The binder covers a largely hydrophobic face of a DUF371 domain-containing protein from Aeropyrum, where several β-strands meet the amino terminus and nearby loops. It is a nanobody, with three binding loops (CDR1 to CDR3) on a framework, and is numbered sequentially rather than by an antibody scheme.

Target: MGRWLFFQAWGHPNVRATHRTTFEITSDDYLTPRGDCIIGIRSSVTPRSLPQWFKSIARSPDSIIVVVLCSEGVCDTAVGRGHPGLSLGDGRRMVFRRSSFVGPETVMIGSSKAAADLRRDLIEMLRRGAALRVGMTVVRRSEVEGGGLQPPAAGPHDSDGRAWEALN

Starting binder: QVQLAESGGGLVQPGGSLRLSCSASGGYSDIISMGWYRQAPGKQRELVASILMVGPVITNYADSVKGRFTISRDNVEKRVYLEMNNLKPEDTAVYYCNAVGFEEEYWGQGTQVTVSS

Folding the sequences together gives this model.
Amino acid sequence: MGRWLFFQAWGHPNVRATHRTTFEITSDDYLTPRGDCIIGIRSSVTPRSLPQWFKSIARSPDSIIVVVLCSEGVCDTAVGRGHPGLSLGDGRRMVFRRSSFVGPETVMIGSSKAAADLRRDLIEMLRRGAALRVGMTVVRRSEVEGGGLQPPAAGPHDSDGRAWEALN
Amino acid sequence: QVQLAESGGGLVQPGGSLRLSCSASGGYSDIISMGWYRQAPGKQRELVASILMVGPVITNYADSVKGRFTISRDNVEKRVYLEMNNLKPEDTAVYYCNAVGFEEEYWGQGTQVTVSS
């Protein structure tokens, strides 16, 4: 992971993060309780504005995307894939999906986490309106050694360990 | 302020091994990735290996070092290691520890690795 892109969004009192298949970061300046996938508003970056180096690699069939989400020092991580069909053309919504569905807003498919899977202490910071800091990078699977994509240990309680199997 | 301290460089023969170490100190709570770059005289600095410091272990290697170099981390001690095996003369360079945070990127002072018969 040599290159990272960093951007910021904001929490909101209506952040619920209960959606089971996606999470979303939007440039909208509002959030209603219906938006249960949305974890950040007023994003400084949209799919359209992603740098060309990111878009180039994200459209390769073997790409792996890592997103780090932090607020007030509390961090969580989601991992998934790009896809050759990613247009990355949406000017508003950035959507990270557990599924393989590709739309103009889609940044990641096969995500290891949806909104409901994110740490609740992170979500509580965001419900207080704290800043959401986002770091994203993309690599090709061929650049990663087998030891470098280590699935979570089969702990009694890590329900998201299966996303790594999908990347192989 | 984050400070990176490297160690473990030196002179080795072709086919030899070295282990580099880098420790981070200071206020580094926002560091998300660490790794190693290298620079030979007259060349641009290039990524050697990187590792994610938050969440799962994810690594990335330059094609030229795959299968020979291994990066690892110790999140408790905030250290990264680069195990370099089967060293070749073209691996000769100054090796720099790197850390990437949300606000800044940090660099060590560099440690010389020389592979020579």
């Amino acid at each position: 992971m040599g290159r990272w892109l960093f951007f910021q969004a904001w929490g909101h009192p209506n952040v619920r993060a209960t959606h089971r298949t996606t999470f979303e970061i939007t440039s909208d300046d509002y959030l209603t309780p219906r938006g249960d996938c949305i974890i950040g508003i007023r994003s400084s970056v949209t799919p359209r504005s992603l740098p060309q180096w990111f878009k180039s690699i994200a459209r390769s069939p073997d790409s792996i995307i890592v997103v780090v989400l932090c607020s007030e020092g509390v961090c969580d991580t989601a991992v998934g894939r790009g896809h050759p069909g990613l247009s990355l053309g949406d000017g508003r919504r950035m959507v990270f999906r557990r599924s393989s569905f590709v739309g103009p807003e889609t940044v990641m498919i096969g995500s290891s986490k949806a909104a409901a899977d994110l740490r609740r202490d992170l979500i509580e910071m965001l419900r207080r309106g704290a800043a959401l800091r986002v770091g994203m990078t993309v690599v090709r699977r061929s650049e990663v050694e087998g030891g470098g994509l280590q699935p979570p240990a089969a702990g009694p309680h890590d329900s998201d360990g299966r996303a790594w199997e999908a990347l192989n | 302020q984050v400070q990176l301290a490297e160690s473990g460089g030196g002179l080795v023969q072709p086919g030899g091994s070295l282990r580099l170490s880098c420790s981070a100190s200071g206020g580094y709570s926002d560091i998300i990735s660490m790794g190693w770059y290298r620079q030979a005289p007259g060349k641009q600095r290039e990524l050697v290996a990187s590792i994610l410091m938050v969440g799962p272990v994810i690594t990335n290697y330059a094609d030229s070092v795959k299968g020979r170099f291994t990066i690892s981390r110790d999140n408790v001690e905030k250290r990264v290691y680069l195990e370099m095996n089967n060293l070749k003369p073209e691996d000769t360079a100054v090796y720099y520890c790197n850390a990437v945070g949300f606000e800044e990127e940090y660099w060590g002072q560099g440690t010389q690795v020389t592979v020579s018969s």

All structures here, and all verdicts on whether binding rises, falls or holds, are computed rather than measured. Each mutant is built on and compared with the running best, initially the starting binder.

## Mutant 1

Problem: Is Thr59Leu, in CDR2, likely to make the binder stickier toward the target?

Solution: No, likely less sticky. Thr59 only grazes the target's Glu143, Val144 and Glu145. Leucine rests against Glu145 and the binder shifts, so a greasy side chain may be a poor match for this acidic stretch.

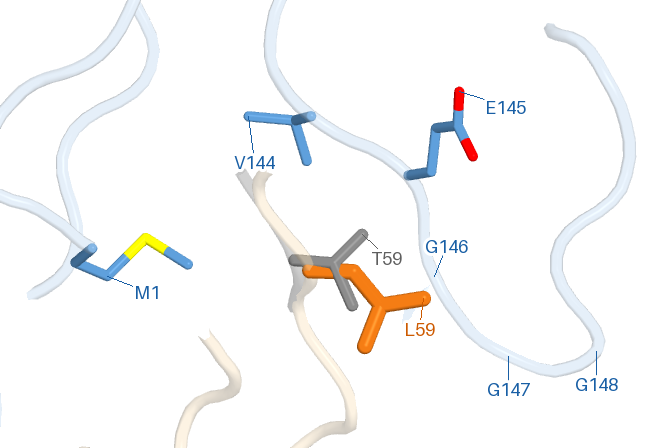
Thr59Leu near target Val144 and Glu145, with the old side chain gray, the new one orange and the target's residues blue. Dashes in these pictures mark polar contacts in a single prediction; the text goes by what most predictions agree on, which may be fewer bonds.

## Mutant 2

Problem: Could Phe102Asn, in CDR3, weaken the interaction?

Solution: Yes, it likely weakens it greatly. Phe102 lies against the target's Phe6, Val68, Cys70, Arg133 and Val134. With asparagine, no reliable pose emerges, probably because a small polar amide cannot cover this mostly nonpolar patch.

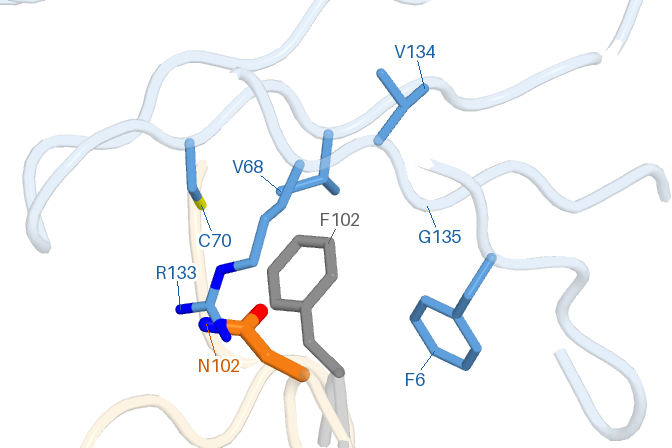
Phe102Asn, laid onto the earlier pose, with target Phe6, Val68, Cys70 and Arg133.

## Mutant 3

Problem: Is the predicted effect of Leu52Asn, in CDR2, enhancing, neutral or detrimental?

Solution: Strongly detrimental. Leu52 nestles against the target's Trp4 and Val66, whereas the mutant cannot be placed with confidence. Asparagine is close to leucine in size, which suggests that polarity is the trouble.

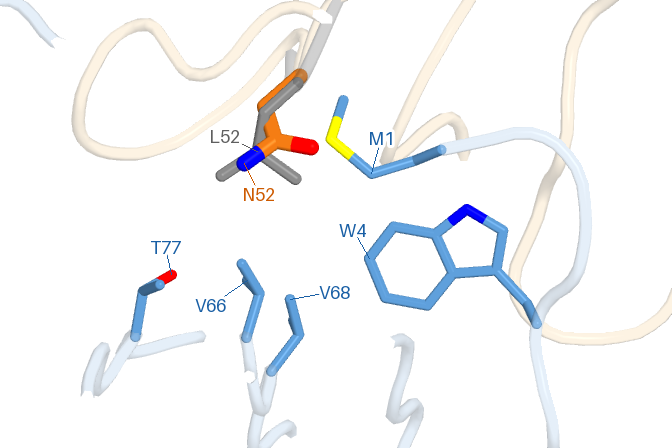
Leu52Asn, laid onto the earlier pose, with target Trp4 and Val66.

## Mutant 4

Problem: With Ser33Thr in CDR1 and Phe102Tyr, is the binder expected to be stronger or weaker than the running best?

Solution: Much weaker. Ser33 touches the target's Trp4 and Phe102 covers its nonpolar patch, but the mutant's pose is uncertain. Threonine's added methyl or tyrosine's added hydroxyl could crowd the interface; their effects cannot be separated.

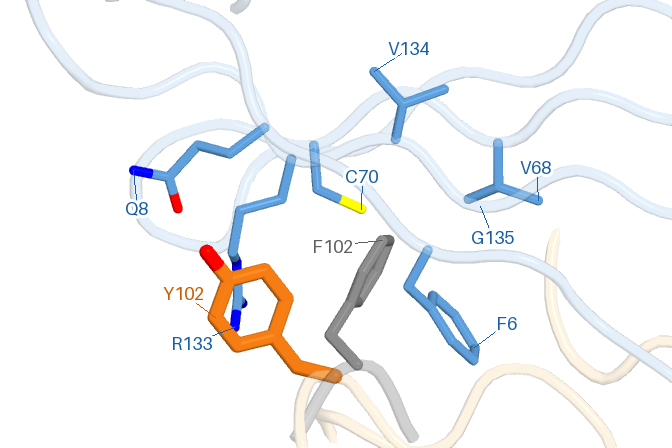
Phe102Tyr, laid onto the earlier pose, with target Phe6, Val68 and Cys70.

## Mutant 5

Problem: Any predicted binding penalty from Gly101Asp with Phe102Tyr, both in CDR3?

Solution: Yes, a large one. Gly101 skims the target's Phe6 beside Phe102's patch, and the mutant has no dependable pose. Tyrosine is again a suspect, but aspartate also brings a charge near a hydrophobic surface and restricts the backbone.

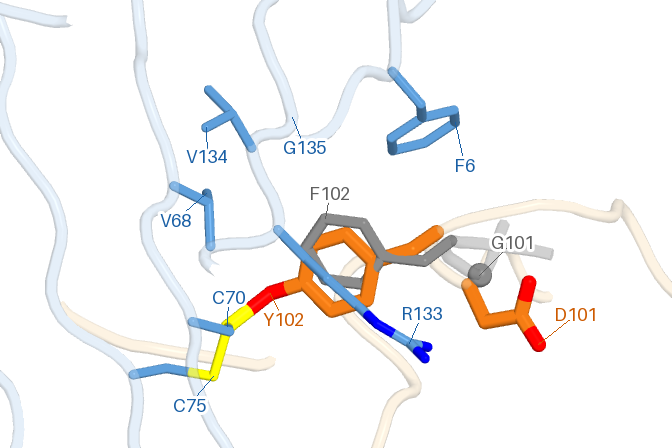
Gly101Asp and Phe102Tyr near target Phe6, Val68 and Arg133.

## Mutant 6

Problem: Are Ser29Phe in CDR1 and Val100Ile in CDR3 likely to make the binder stickier?

Solution: Yes, likely stickier. Position 29 makes no lasting target contact before or after. Ile100, like the valine, meets the target's Trp4 and Phe6, and its extra carbon may fit those rings more snugly. Meanwhile, the binder's Val54 trades packing on target Val68 for a backbone hydrogen bond to Thr77. Neither mutation can be credited alone, and both enter the running best.

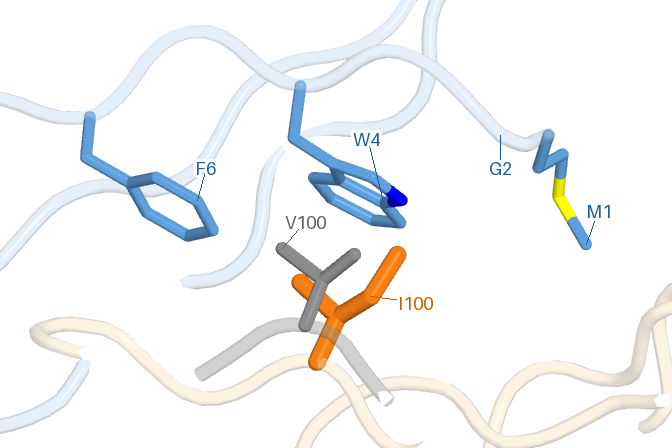
Val100Ile beside target Trp4 and Phe6.

## Mutant 7

Problem: Could Leu52Arg weaken the interaction?

Solution: Yes, it likely weakens it severely. Leucine's fit against the target's Trp4 and Val66 gives way to an unresolved pose. Taken with the asparagine result, this suggests that the site resists polar groups, whether small and neutral or long and charged.

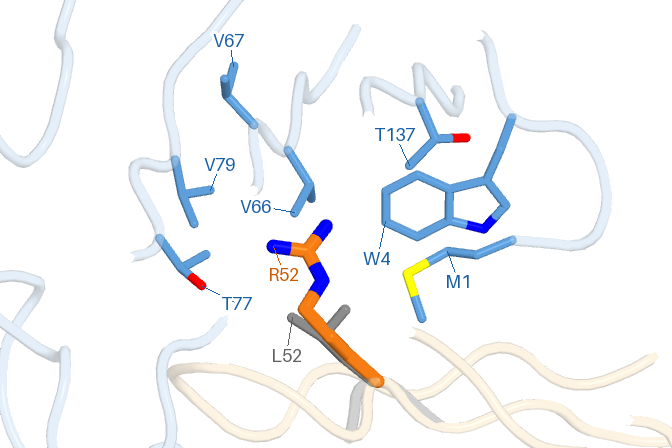
Leu52Arg, laid onto the earlier pose, with target Trp4, Val66 and Val79.

## Mutant 8

Problem: How would you classify the predicted effect of Ile51Leu, in CDR2?

Solution: Detrimental. Both side chains merely brush the target's Met1, so direct contact explains little. The binder's Val54 loses its hydrogen bond to target Thr77 and returns to Val68, hinting that position 51 helps shape the loop.

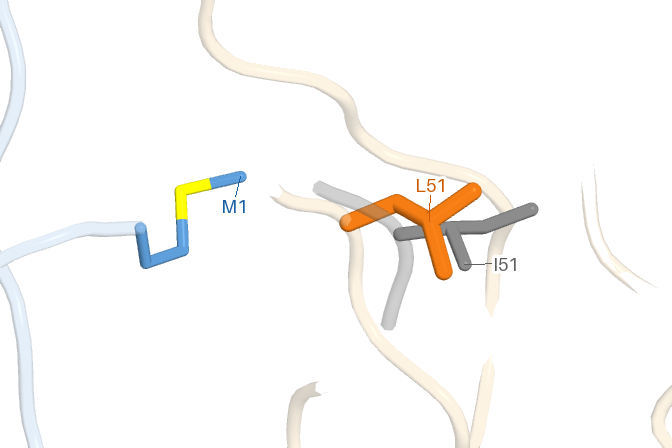
Ile51Leu near target Met1.

## Mutant 9

Problem: Should Gly55Gln, in CDR2, bind more strongly or more weakly than the running best?

Solution: Neither; it is predicted to be about on par. Gly55 hardly reaches the target's Thr77, whereas Gln55 bonds to it through the backbone as Val54's hydrogen bond disappears. The pose shifts, bringing the binder's Ile31 and Met53 against target Trp164. Gains and losses may cancel, and the mutation is not kept.

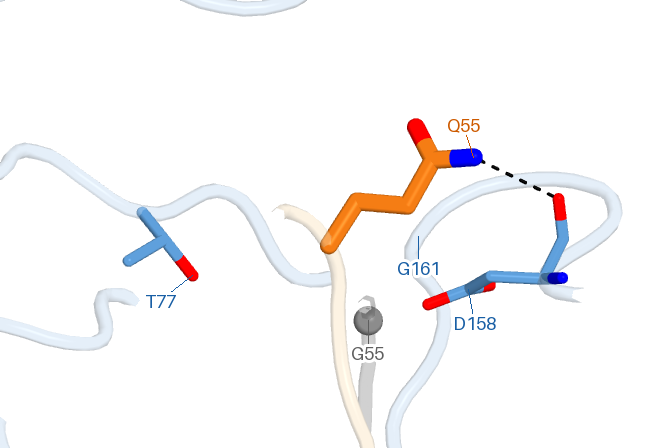
Gly55Gln with target Thr77, Asp158 and Gly161.

## Mutant 10

Problem: Is a binding penalty expected from Pro56Val in CDR2 with Phe102Gln?

Solution: Yes, a heavy one. Pro56 leans on the target's Thr77 and Phe102 on the patch around Phe6, but no convincing pose survives their replacement. Glutamine may share asparagine's drawbacks at position 102, though losing proline could also loosen CDR2.

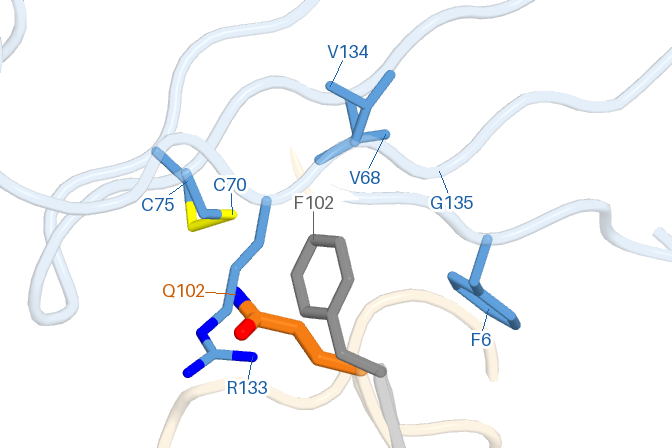
Phe102Gln with target Phe6, Val68, Cys70 and Val134.

## Mutant 11

Problem: Are Val54Ser and Gly55His, both in CDR2, likely to make the binder stickier?

Solution: No, binding is likely unchanged. Serine supplies a hydrogen bond to the target's Thr77 in place of valine's backbone bond, while histidine, like glycine, scarcely touches that residue. The pose shifts and the binder's Pro56 meets target Val79. Keeping a link to Thr77 may help the loop tolerate the pair, which is not carried forward.

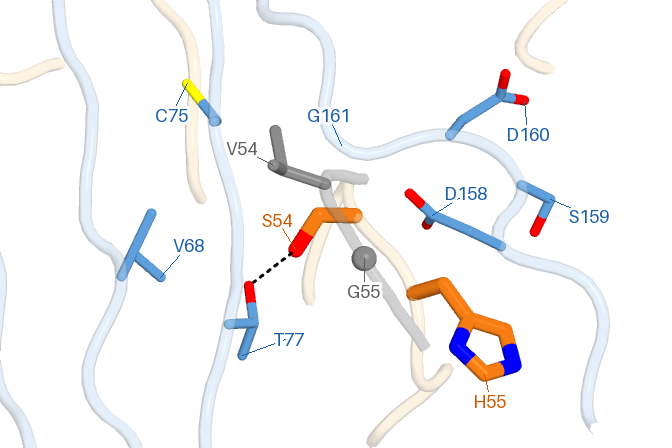
Val54Ser and Gly55His near target Val68 and Thr77.

## Mutant 12

Problem: Could Ile58Val, in CDR2, weaken the interaction?

Solution: Yes, it likely does. Ile58 spans the target's Met1 and Val79; the shorter valine keeps Met1 but meets Val66 instead. The binder shifts and Val54 loses its bond to target Thr77. New packing on the target's Val68, Gly135 and Arg133 apparently does not compensate.

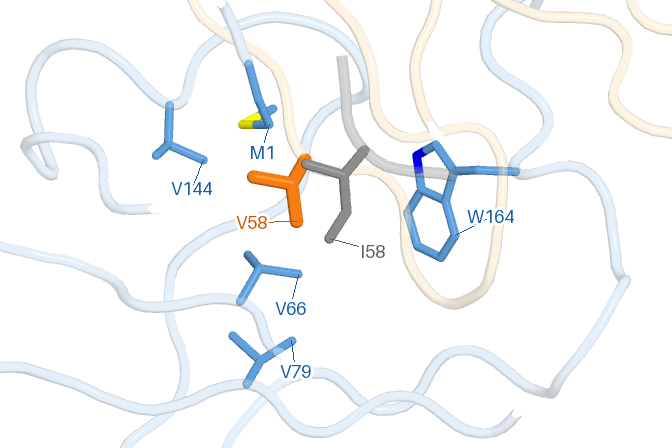
Ile58Val among target Met1, Val66 and Val79.

## Mutant 13

Problem: Is Asp30Asn, in CDR1, predicted to be enhancing, neutral or detrimental?

Solution: Detrimental. In the running best, Asp30 forms a salt bridge with the target's Arg133. Asparagine has a similar shape but no charge and holds no steady contact, which points to the charge as what matters. A new contact from the binder's Ile58 to target Leu167 does not offset the loss.

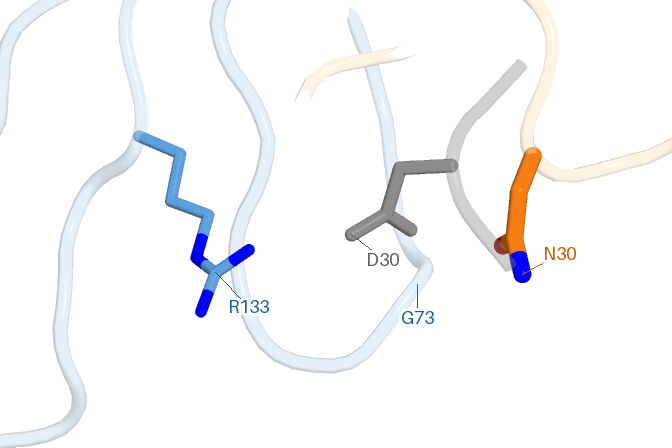
Asp30Asn near target Gly73 and Arg133.

## Mutant 14

Problem: Is Val54Ala expected to be a stronger or weaker binder than the running best?

Solution: Weaker. Alanine keeps the backbone hydrogen bond to the target's Thr77 and even touches Val68 as the pose shifts, so the contacts do not explain the drop. It has neither valine's bulk nor the hydroxyl of the serine tolerated alongside Gly55His, which may matter.

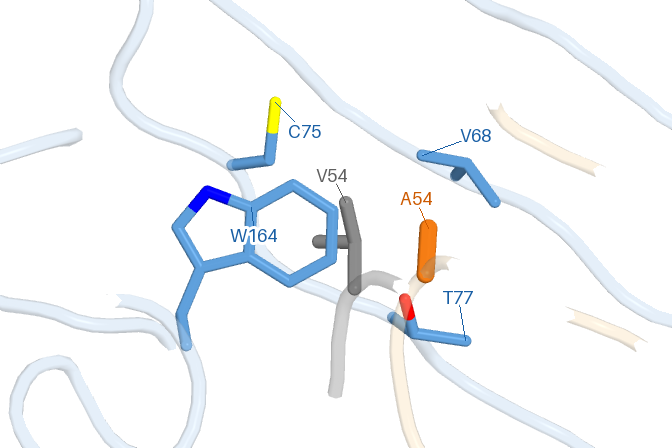
Val54Ala with target Val68 and Thr77.

## Mutant 15

Problem: Any predicted penalty from Ser50Leu in CDR2 with Phe102Gln?

Solution: Yes, a steep one. Ser50 hydrogen-bonds to the backbone of the target's Met1, which leucine's side chain cannot do, and glutamine removes Phe102's ring from the nonpolar patch. The mutant finds no trustworthy pose, and either change could be responsible.

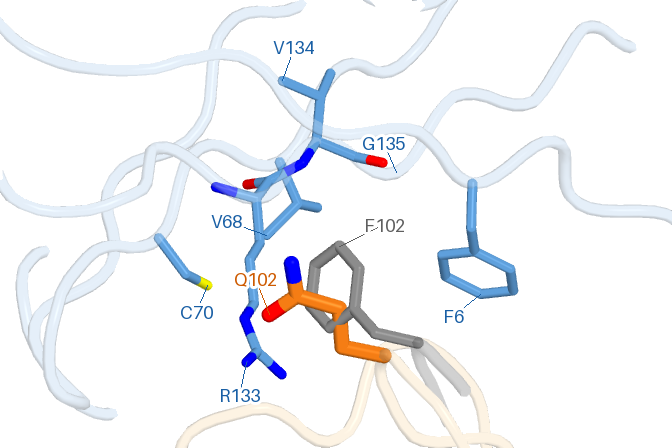
Phe102Gln with target Phe6, Val68 and Arg133.

## Mutant 16

Problem: Is Ile32Val, in CDR1, likely to make the binder stickier?

Solution: Yes, likely stickier. Valine keeps isoleucine's contacts with the target's Trp4 and Phe6 and adds Val68. The pose shifts, the binder's Val54 also reaches Val68, and its Thr59 forms hydrogen bonds with the backbone of target Glu145. Trimming one carbon may let the surfaces settle together, and this mutant becomes the running best.

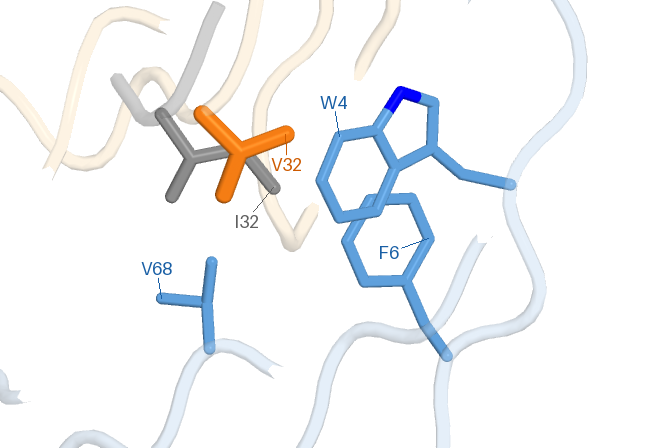
Ile32Val against target Trp4, Phe6 and Val68.

## Mutant 17

Problem: Could Asp30Gly weaken the interaction?

Solution: Yes, it likely weakens it. The salt bridge to the target's Arg133 vanishes, glycine makes no stable contact and the pose shifts. As with asparagine, losing the negative charge is the simplest explanation.

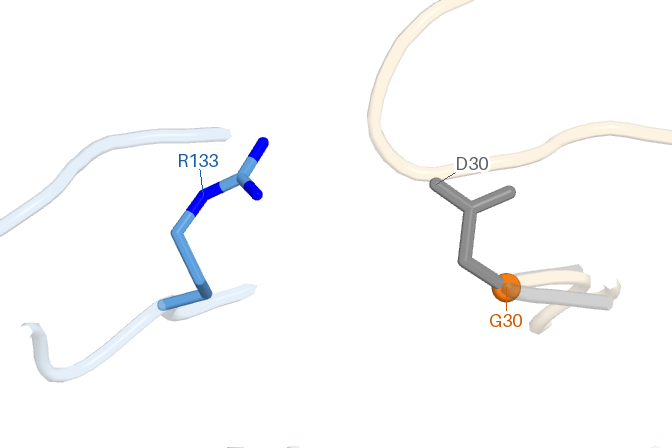
Asp30Gly near target Arg133.

## What the target favors

The best design overall is mutant 16, which carries Ser29Phe, Ile32Val and Val100Ile. It has a confidently modelled interface and is predicted to bind far better than the starting binder.

Final binder: QVQLAESGGGLVQPGGSLRLSCSASGGYFDIVSMGWYRQAPGKQRELVASILMVGPVITNYADSVKGRFTISRDNVEKRVYLEMNNLKPEDTAVYYCNAIGFEEEYWGQGTQVTVSS

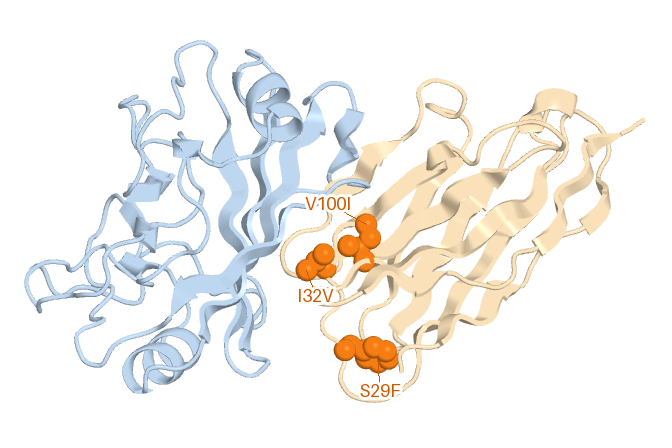
The final complex, with the target pale blue, the binder pale orange and the side chains that differ from the start as orange spheres.

The predictions favor a closely fitted hydrophobic center. The binder's Phe102 covers the patch around target Phe6, Val68 and Cys70, and its Leu52 sits against Trp4 and Val66. Every mutant altering either loses a reliable pose, although tyrosine and glutamine at 102 appear only with other mutations. Size matters in both directions: valine is preferred at binder position 32, but isoleucine at 58. Ile100, introduced together with Phe29, adds to the cover over target Trp4 and Phe6.

Around that center, the predictions favor specific polar contacts. The target's Arg133 pairs with the binder's acidic Asp30 and Glu103. Binder Ser33 and Ser50 bond to the backbone of target Met1, and Val54 bonds to Thr77. Binder Thr59, Tyr61 and Lys66 hold the target's backbone from Ser142 to Glu145. Binder position 55 appears comparatively tolerant.

The changes to avoid, by these predictions, are polar side chains at binder positions 52 and 102, loss of the charge at 30, leucine at 51 or 59, alanine at 54 and shortening of Ile58.